Side-chain replacements in a minibinder against a bacterial dUTPase

The starting design is a 66-residue helical minibinder that rests its second and fourth helices on strands and loops of a bacterial deoxyuridine 5'-triphosphate nucleotidohydrolase (dUTPase). All structures and effects described here come from modelling and, though likely, remain unverified by experiment.

Target: MDLEVLIIAQDGFEPIYAKPGDAGCDLRSTNELVIPAGERMLVHTGLKLAMPDGYVGLVHPRSGLAAKHGITVLNSPGTVDAGYRGEIMVTLLNTSAEDFHIEVGDRIAQLLFQKVERARFIAVNELPESSRGESGFGSSGRS

Starting design: MNIDYREAKEKILEDDDYASEYHLYFQQNFKKFSPEDYLFFARLFAETGHAGFAAYVLRELEKKLQ

The predicted pose of the binder on its target:
């Protein structure tokens, strides 16, 4: 029923879905650190995982940190390939004019899991017609 | 401090993620560092395009020298 994901996590840093229906589980910082104003830092989570082939992990910002403190995930969504076995790290960008302080155990991002397709590309000289075509300038695109 | 400047600079220029790792290392160890060590990091960050990191190091040096 549920997706099975194997993890190695530092004690107390296992990802958790905080509320019923949450799309993402919490990622926590294993370090106390300061992200200087306008800078980005790679934040350690102490989490390694193995998800099944055909899935992707997506690292998203927390809306509260973004709205209240100007903290985002620079490469959002951070893409975790199914074969990646390294530590999940989060590139946090501080867009504000003030230093941002992180304590050990603070929730700094969220992790989502989704199915993903691998495309097989077929090169052609022209594309099939469509109702949208190249429309996007001065057109509603309905037909 | 046992970090070679040329090696650290080369690492950051090849993979910018190392700048963050060196800055975290600074933050975890700054109490043990001499003023010369602070200047090492400030120069390293300035020369690799990380002005904000360099500024942070220098603000911490100012506190240490009080």
């Amino acid at each position: 029923m549920d997706l099975e994901v194997l993890i190695i996590a530092q004690d107390g840093f296992e990802p958790i879905y905080a509320k019923p229906g949450d799309a993402g589980c919490d990622l926590r910082s294993t370090n106390e650190l300061v992200i200087p104003a306008g800078e980005r830092m790679l934040v350690h989570t102490g989490l390694k995982l193995a998800m099944p082939d055909g899935y992707v992990g997506l690292v998203h910002p927390r809306s509260g940190l973004a709205a209240k403190h100007g903290i985002t995930v620079l490469n959002s969504p951070g893409t975790v390939d199914a074969g990646y076995r390294g530590e999940i790290m989060v590139t946090l960008l501080n867009t504000s004019a003030e230093d941002f302080h992180i304590e050990v155990g603070d929730r700094i991002a969220q992790l989502l899991f989704q199915k993903v397709e691998r495309a097989r590309f077929i090169a052609v000289n022209e594309l099939p017609e469509s109702s949208r075509g190249e429309s996007g300038f001065g057109s509603s695109g309905r037909s | 401090m046992n970090i070679d400047y040329r090696e650290a600079k080369e690492k950051i220029l090849e993979d910018d993620d190392y700048a963050s790792e060196y800055h975290l290392y600074f933050q975890q160890n700054f109490k043990k560092f001499s003023p010369e060590d602070y200047l090492f990091f400030a120069r390293l960050f300035a020369e690799t395009g990380h002005a904000g990191f360099a500024a942070y190091v220098l603000r911490e040096l100012e506190k240490k020298l009080q």

The binder's second helix runs from a salt bridge between Asp16 and target Arg40, past target Met41 and Leu42, to a hydrogen bond between Gln27 and the backbone of target Val34. The fourth helix meets target Val34, Pro36, Glu39, Met41 and Asp99. Each design is compared with the baseline, the best design so far. Replacements are always in the binder.

The first design changes leucine 24 to alanine and tyrosine 56 to arginine. Leu24 packs against target Asn31, and Tyr56 against target Val34 and Pro36. The result is a large predicted loss, with no reliable placement of the binder. Shrinking one side chain and putting a charge beside a nonpolar patch may both contribute.

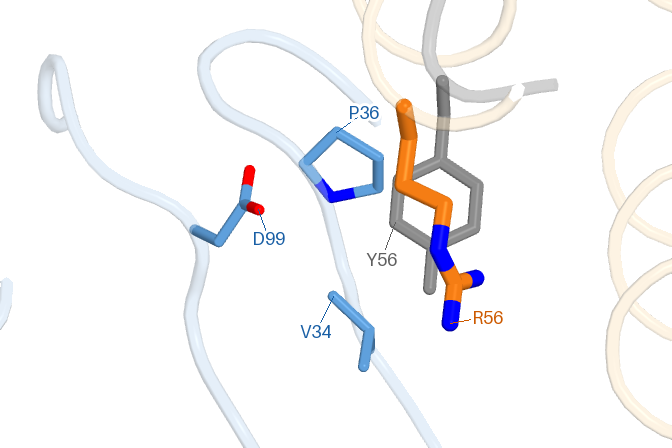
Tyrosine 56 to arginine near target Val34, Pro36 and Asp99, with the old side chain gray, the new one orange and target residues blue. Only one of the repeated predictions is pictured each time, with dashes for its possible hydrogen bonds; a bond that most other predictions lack is treated as absent in the text.

Tyrosine 56 to isoleucine replaces the same ring over target Val34 and Pro36. This is predicted to destabilize the complex. Ile56 reaches both residues, but a short, branched side chain probably covers them less well than a flat ring.

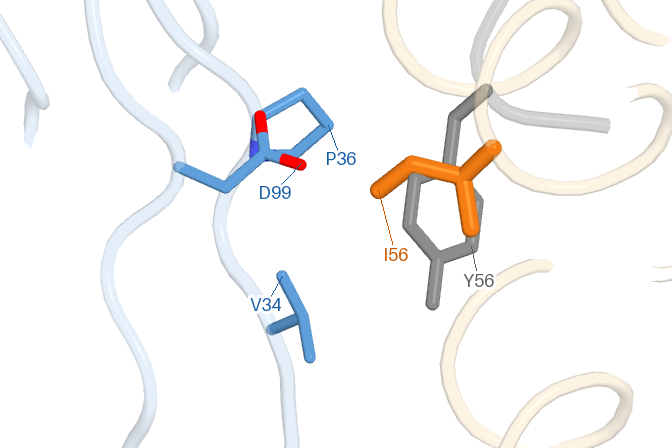
Tyrosine 56 to isoleucine, with target Val34, Pro36 and Asp99.

Tyrosine 56 to arginine is next paired with arginine 59 to asparagine, altering both that ring and Arg59's salt bridge to target Asp99. A large loss is predicted. Arg56 keeps the packing and takes over the bridge, while Asn59 makes no lasting contact. One arginine apparently cannot do the work of both original residues.

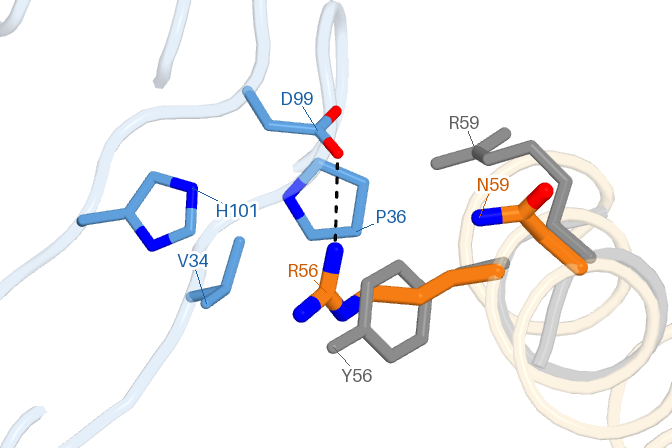
Tyrosine 56 to arginine and arginine 59 to asparagine, with target Val34, Pro36, Asp99 and His101.

Another design combines aspartate 17 to glutamate with arginine 59 to glycine. Asp17 lies against target Leu42, and Arg59 pairs with target Asp99. The pair is predicted to destabilize the complex greatly, leaving the binder's position uncertain. Glycine cannot form the salt bridge and tends to loosen helices, though Glu17 may share responsibility.

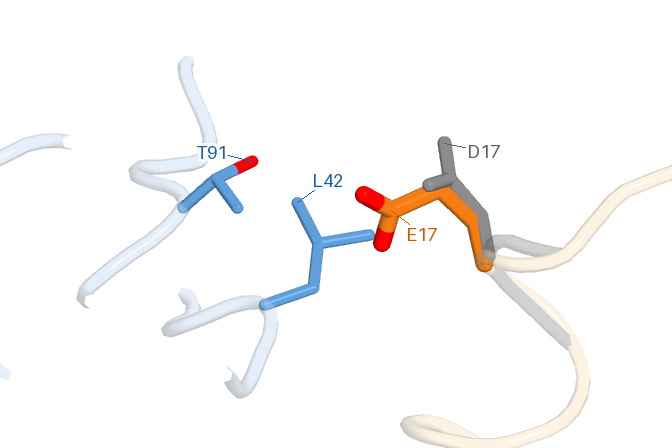
Aspartate 17 to glutamate, laid onto the baseline pose, with target Leu42 and Thr91.

Leucine 24 to isoleucine reshapes the side chain touching target Asn31. The outcome is a predicted loss. Ile24 packs against target Met41 instead, suggesting that shape matters here as well as hydrophobicity.

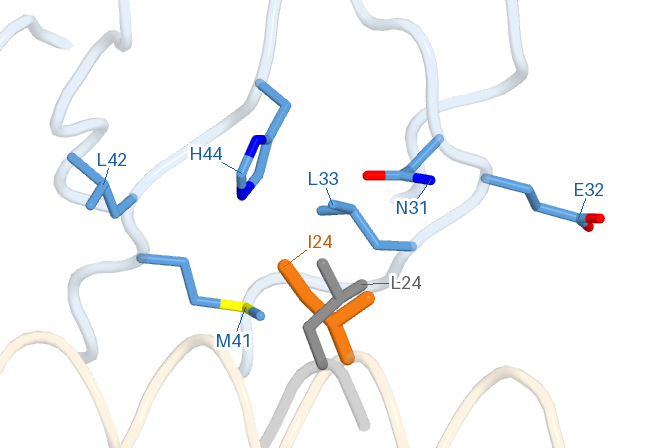
Leucine 24 to isoleucine, with target Asn31, Glu32, Leu33, Met41, Leu42 and His44.

Tyrosine 56 to phenylalanine removes the hydroxyl from the ring on target Val34 and Pro36. This gives a predicted gain and becomes the baseline. Phe56 keeps both contacts, while binder His23 loses touch with target Met41. A less polar ring may suit the patch in this setting, but the contacts alone do not explain the gain.

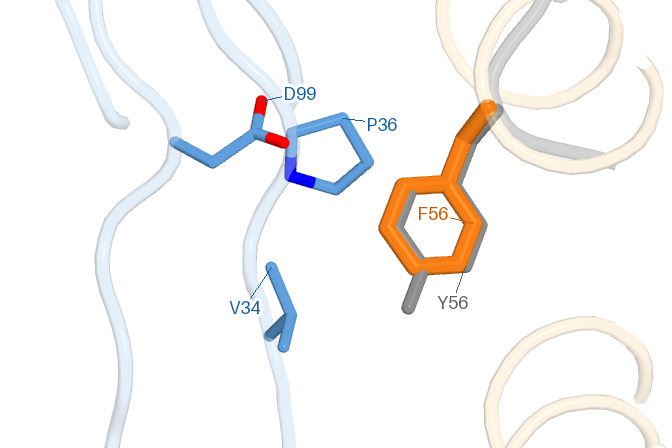
Tyrosine 56 to phenylalanine, with target Val34, Pro36 and Asp99.

Histidine 50 to tyrosine alters a loop residue that only grazes target Glu39. The replacement is predicted to destabilize the complex. Tyr50 brushes target Glu39 and Arg40, and binder His23 regains target Met41, neither of which accounts for the loss.

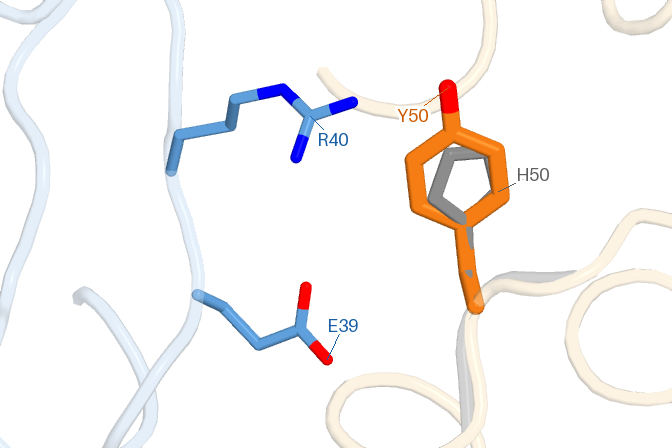
Histidine 50 to tyrosine, with target Glu39 and Arg40.

Leucine 24 to glutamine comes with phenylalanine 53 to leucine. Leu24 touches target Asn31, while Phe53 packs against target Pro36, Glu39 and Met41 and hydrogen-bonds to Glu39 through its backbone. Together they bring a predicted loss. Gln24 moves to target Leu33 and Met41 and bonds to the backbone of target Leu42, and binder His23 trades target Pro36 for Met41. Leu53 gives up Met41 and the backbone bond, which may outweigh the new contacts.

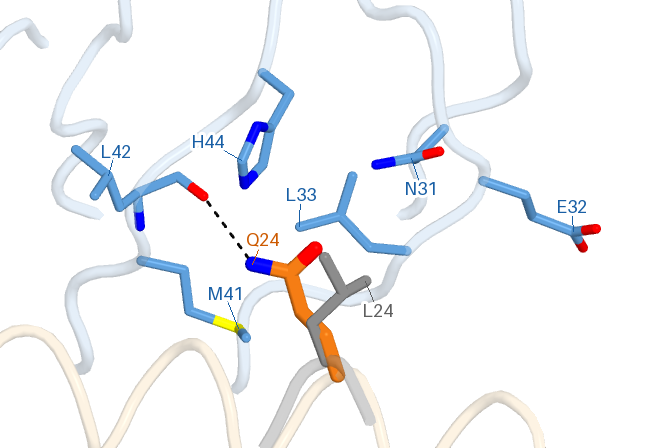
Leucine 24 to glutamine, with target Asn31, Glu32, Leu33, Met41, Leu42 and His44.

Arginine 6 to aspartate reverses a charge in the first helix, where Arg6 has no persistent target contact. Predicted stability is essentially unchanged, and the baseline stays. Asp6 is likewise clear of the target.

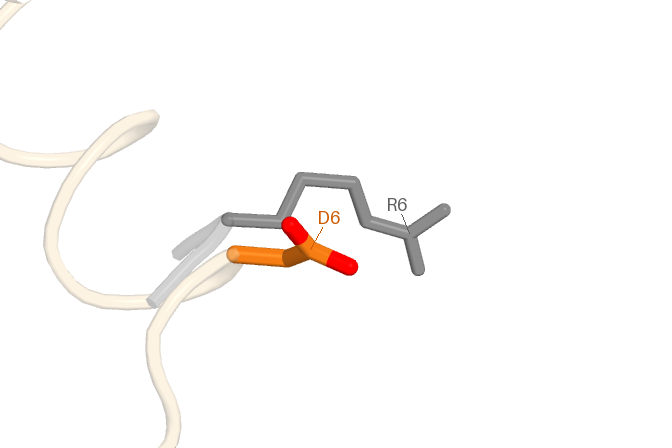
Arginine 6 to aspartate, with no target residue close enough to draw.

The next design has glutamine 28 to alanine and phenylalanine 56 to tyrosine. Gln28 lightly touches target Asn31, and Phe56 covers target Val34 and Pro36. The predicted loss is large. Tyr56 keeps the packing, but Ala28 no longer reaches the target. Tyr56 alone would simply restore the starting design, a smaller setback, so removing Gln28 probably adds to the loss.

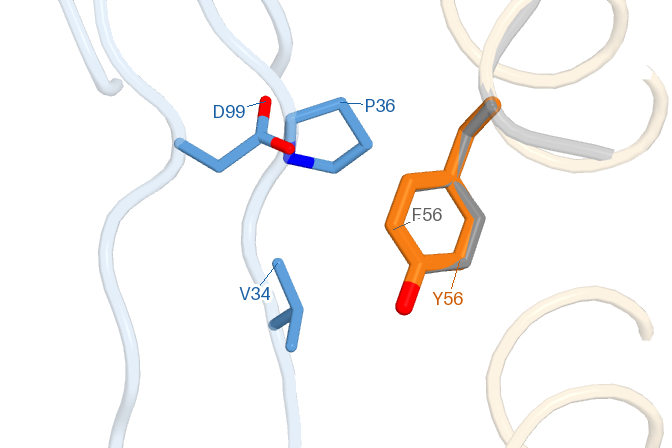
Phenylalanine 56 to tyrosine, with target Val34, Pro36 and Asp99.

Histidine 23 to phenylalanine accompanies threonine 48 to valine. His23 rests on target Pro36, whereas Thr48, in the third helix, has no regular target contact. The pair is predicted to stabilize the complex and is carried forward. Phe23 spans target Pro36 and Met41, and Val48 stays off the target. Binder His50 now packs against and hydrogen-bonds to target Glu39. A nonpolar ring plausibly suits proline and methionine, although Val48 could also help indirectly.

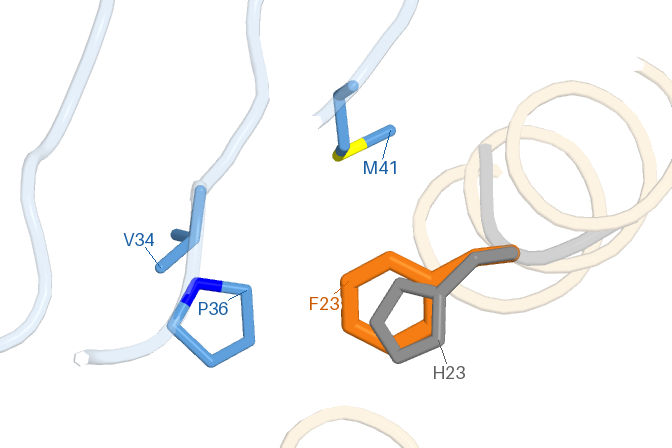
Histidine 23 to phenylalanine, with target Val34, Pro36 and Met41.

Glutamine 28 to tyrosine is combined with glycine 52 to threonine. In this baseline Gln28 hydrogen-bonds to target Asn31, and the Gly52 backbone to target Glu39. The combination is predicted to destabilize the complex sharply. Each new residue bonds to and packs against the same partner, but binder His50 loses its packing on Glu39 and binder Phe53 its backbone bond. A side chain at position 52 may crowd Glu39 away from the start of the helix.

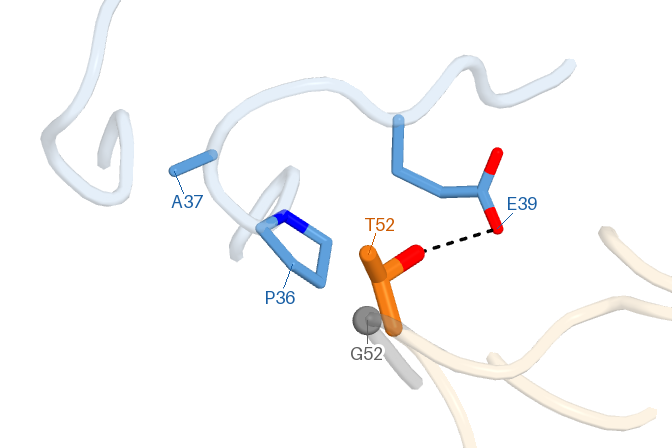
Glycine 52 to threonine, with target Pro36, Ala37 and Glu39.

Glutamine 27 to phenylalanine and alanine 51 to glutamate follow. Gln27 packs against target Leu33 and Val34 and bonds to the Val34 backbone, while Ala51 skims target Glu39. A large predicted loss results, and no dependable binding arrangement emerges. Phenylalanine cannot supply that hydrogen bond, and Glu51 may repel Glu39, so either could be responsible.

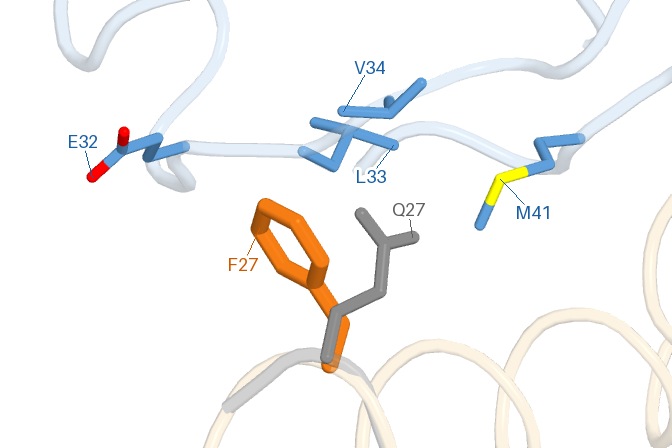
Glutamine 27 to phenylalanine, laid onto the baseline pose, with target Glu32, Leu33, Val34 and Met41.

Phenylalanine 56 to tyrosine is now made alone, again over target Val34 and Pro36. No appreciable gain or loss is predicted, and Phe56 is retained. Tyr56 makes the same contacts. Phenylalanine's earlier advantage thus seems to depend on the surrounding residues, which now include Phe23 and Val48.

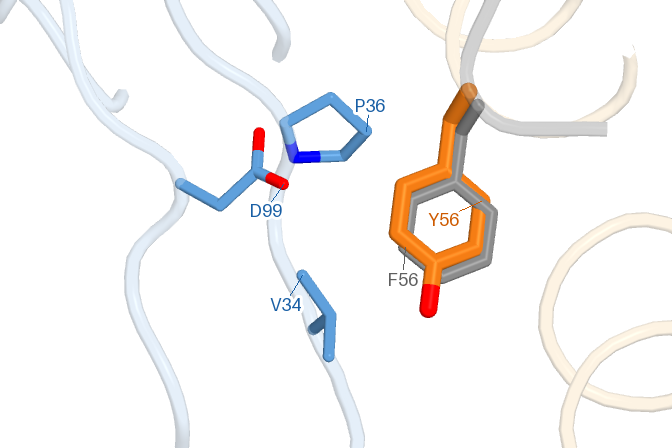
Phenylalanine 56 to tyrosine, with target Val34, Pro36 and Asp99.

Aspartate 17 to threonine is paired with alanine 51 to proline. Asp17 packs against target Leu42, and Ala51 makes glancing contact with target Glu39. A predicted gain makes this the baseline. The contact partners are unchanged, so they offer little explanation. Uncharged threonine may sit more comfortably against leucine, and proline may steady the start of the fourth helix.

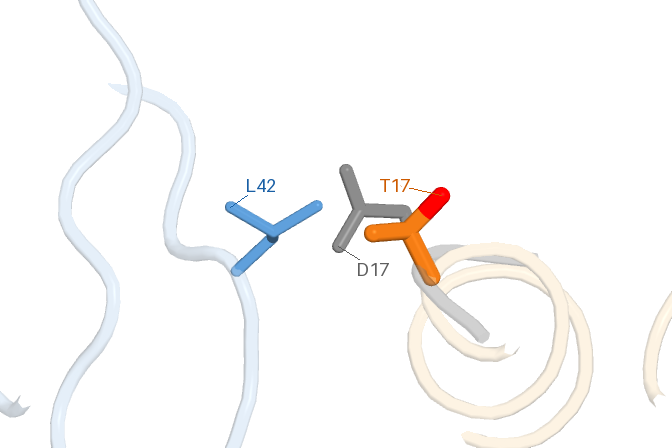
Aspartate 17 to threonine, with target Leu42.

Threonine 17 to aspartate and glutamine 28 to glutamate alter the packing on target Leu42 and the hydrogen bond to target Asn31, respectively. These replacements are predicted to destabilize the complex. Asp17 still meets Leu42, but Glu28 loses the bond and scarcely reaches Asn31. The missing bond, the added negative charge or both could explain the result.

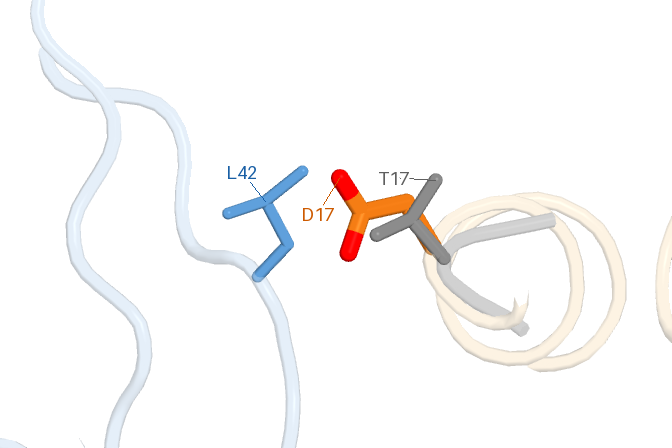
Threonine 17 to aspartate, with target Leu42.

Glycine 52 to tyrosine is made with phenylalanine 53 to asparagine. Both original residues bond to target Glu39 through their backbones, and Phe53 also covers target Pro36, Glu39 and Met41. The predicted loss is large, and the model cannot place the binder with confidence. Tyr52 probably obstructs the close approach to Glu39, while small, polar Asn53 would replace little of the ring's packing.

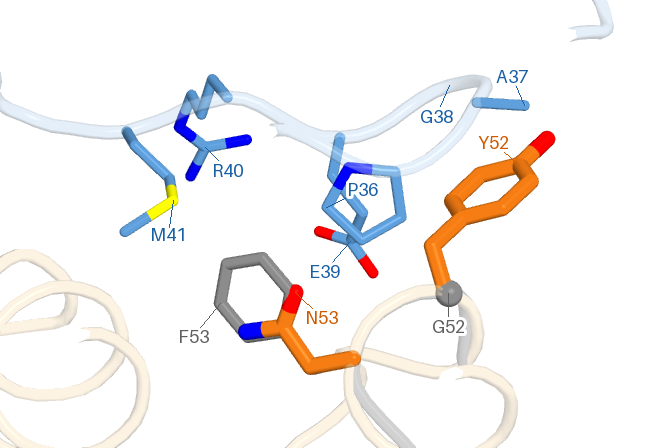
Glycine 52 to tyrosine and phenylalanine 53 to asparagine, laid onto the baseline pose, with target Pro36, Ala37, Gly38, Glu39, Arg40 and Met41.

The best design overall carries Thr17, Phe23, Val48, Pro51 and Phe56. It shows a large predicted gain over the start, and its interface is modelled with confidence.

Final design: MNIDYREAKEKILEDDTYASEYFLYFQQNFKKFSPEDYLFFARLFAEVGHPGFAAFVLRELEKKLQ

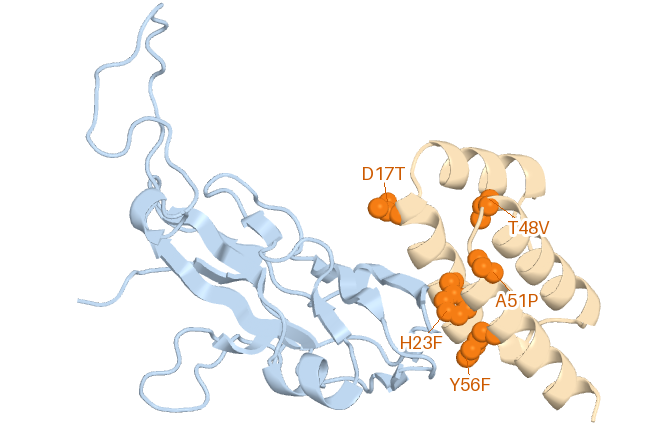
The final complex, with the target pale blue, the binder pale orange and side chains that differ from the start as orange spheres.

The predictions favor aromatic rings at binder positions 23, 53 and 56, covering target Val34, Pro36 and Met41. Phenylalanine serves at each, and tyrosine does about as well at 56 alongside Phe23 and Val48. They also favor Gly52 and His50 around target Glu39, Leu24 and Gln28 at target Asn31, Gln27 at the target Val34 backbone, Arg59 opposite target Asp99, and uncharged Thr17 against target Leu42. Many of these preferences rest on paired replacements, as do those for Val48 and Pro51. Binder Asp16, Ser20 and Glu21 hold target Arg40, the Leu42 backbone and His44, respectively, but are never varied. Changes to avoid, on the same predictions, include bulk at 52, non-aromatic residues at 53 or 56, isoleucine at 24, tyrosine at 50, and removal of the glutamine hydrogen bonds or the Arg59 salt bridge.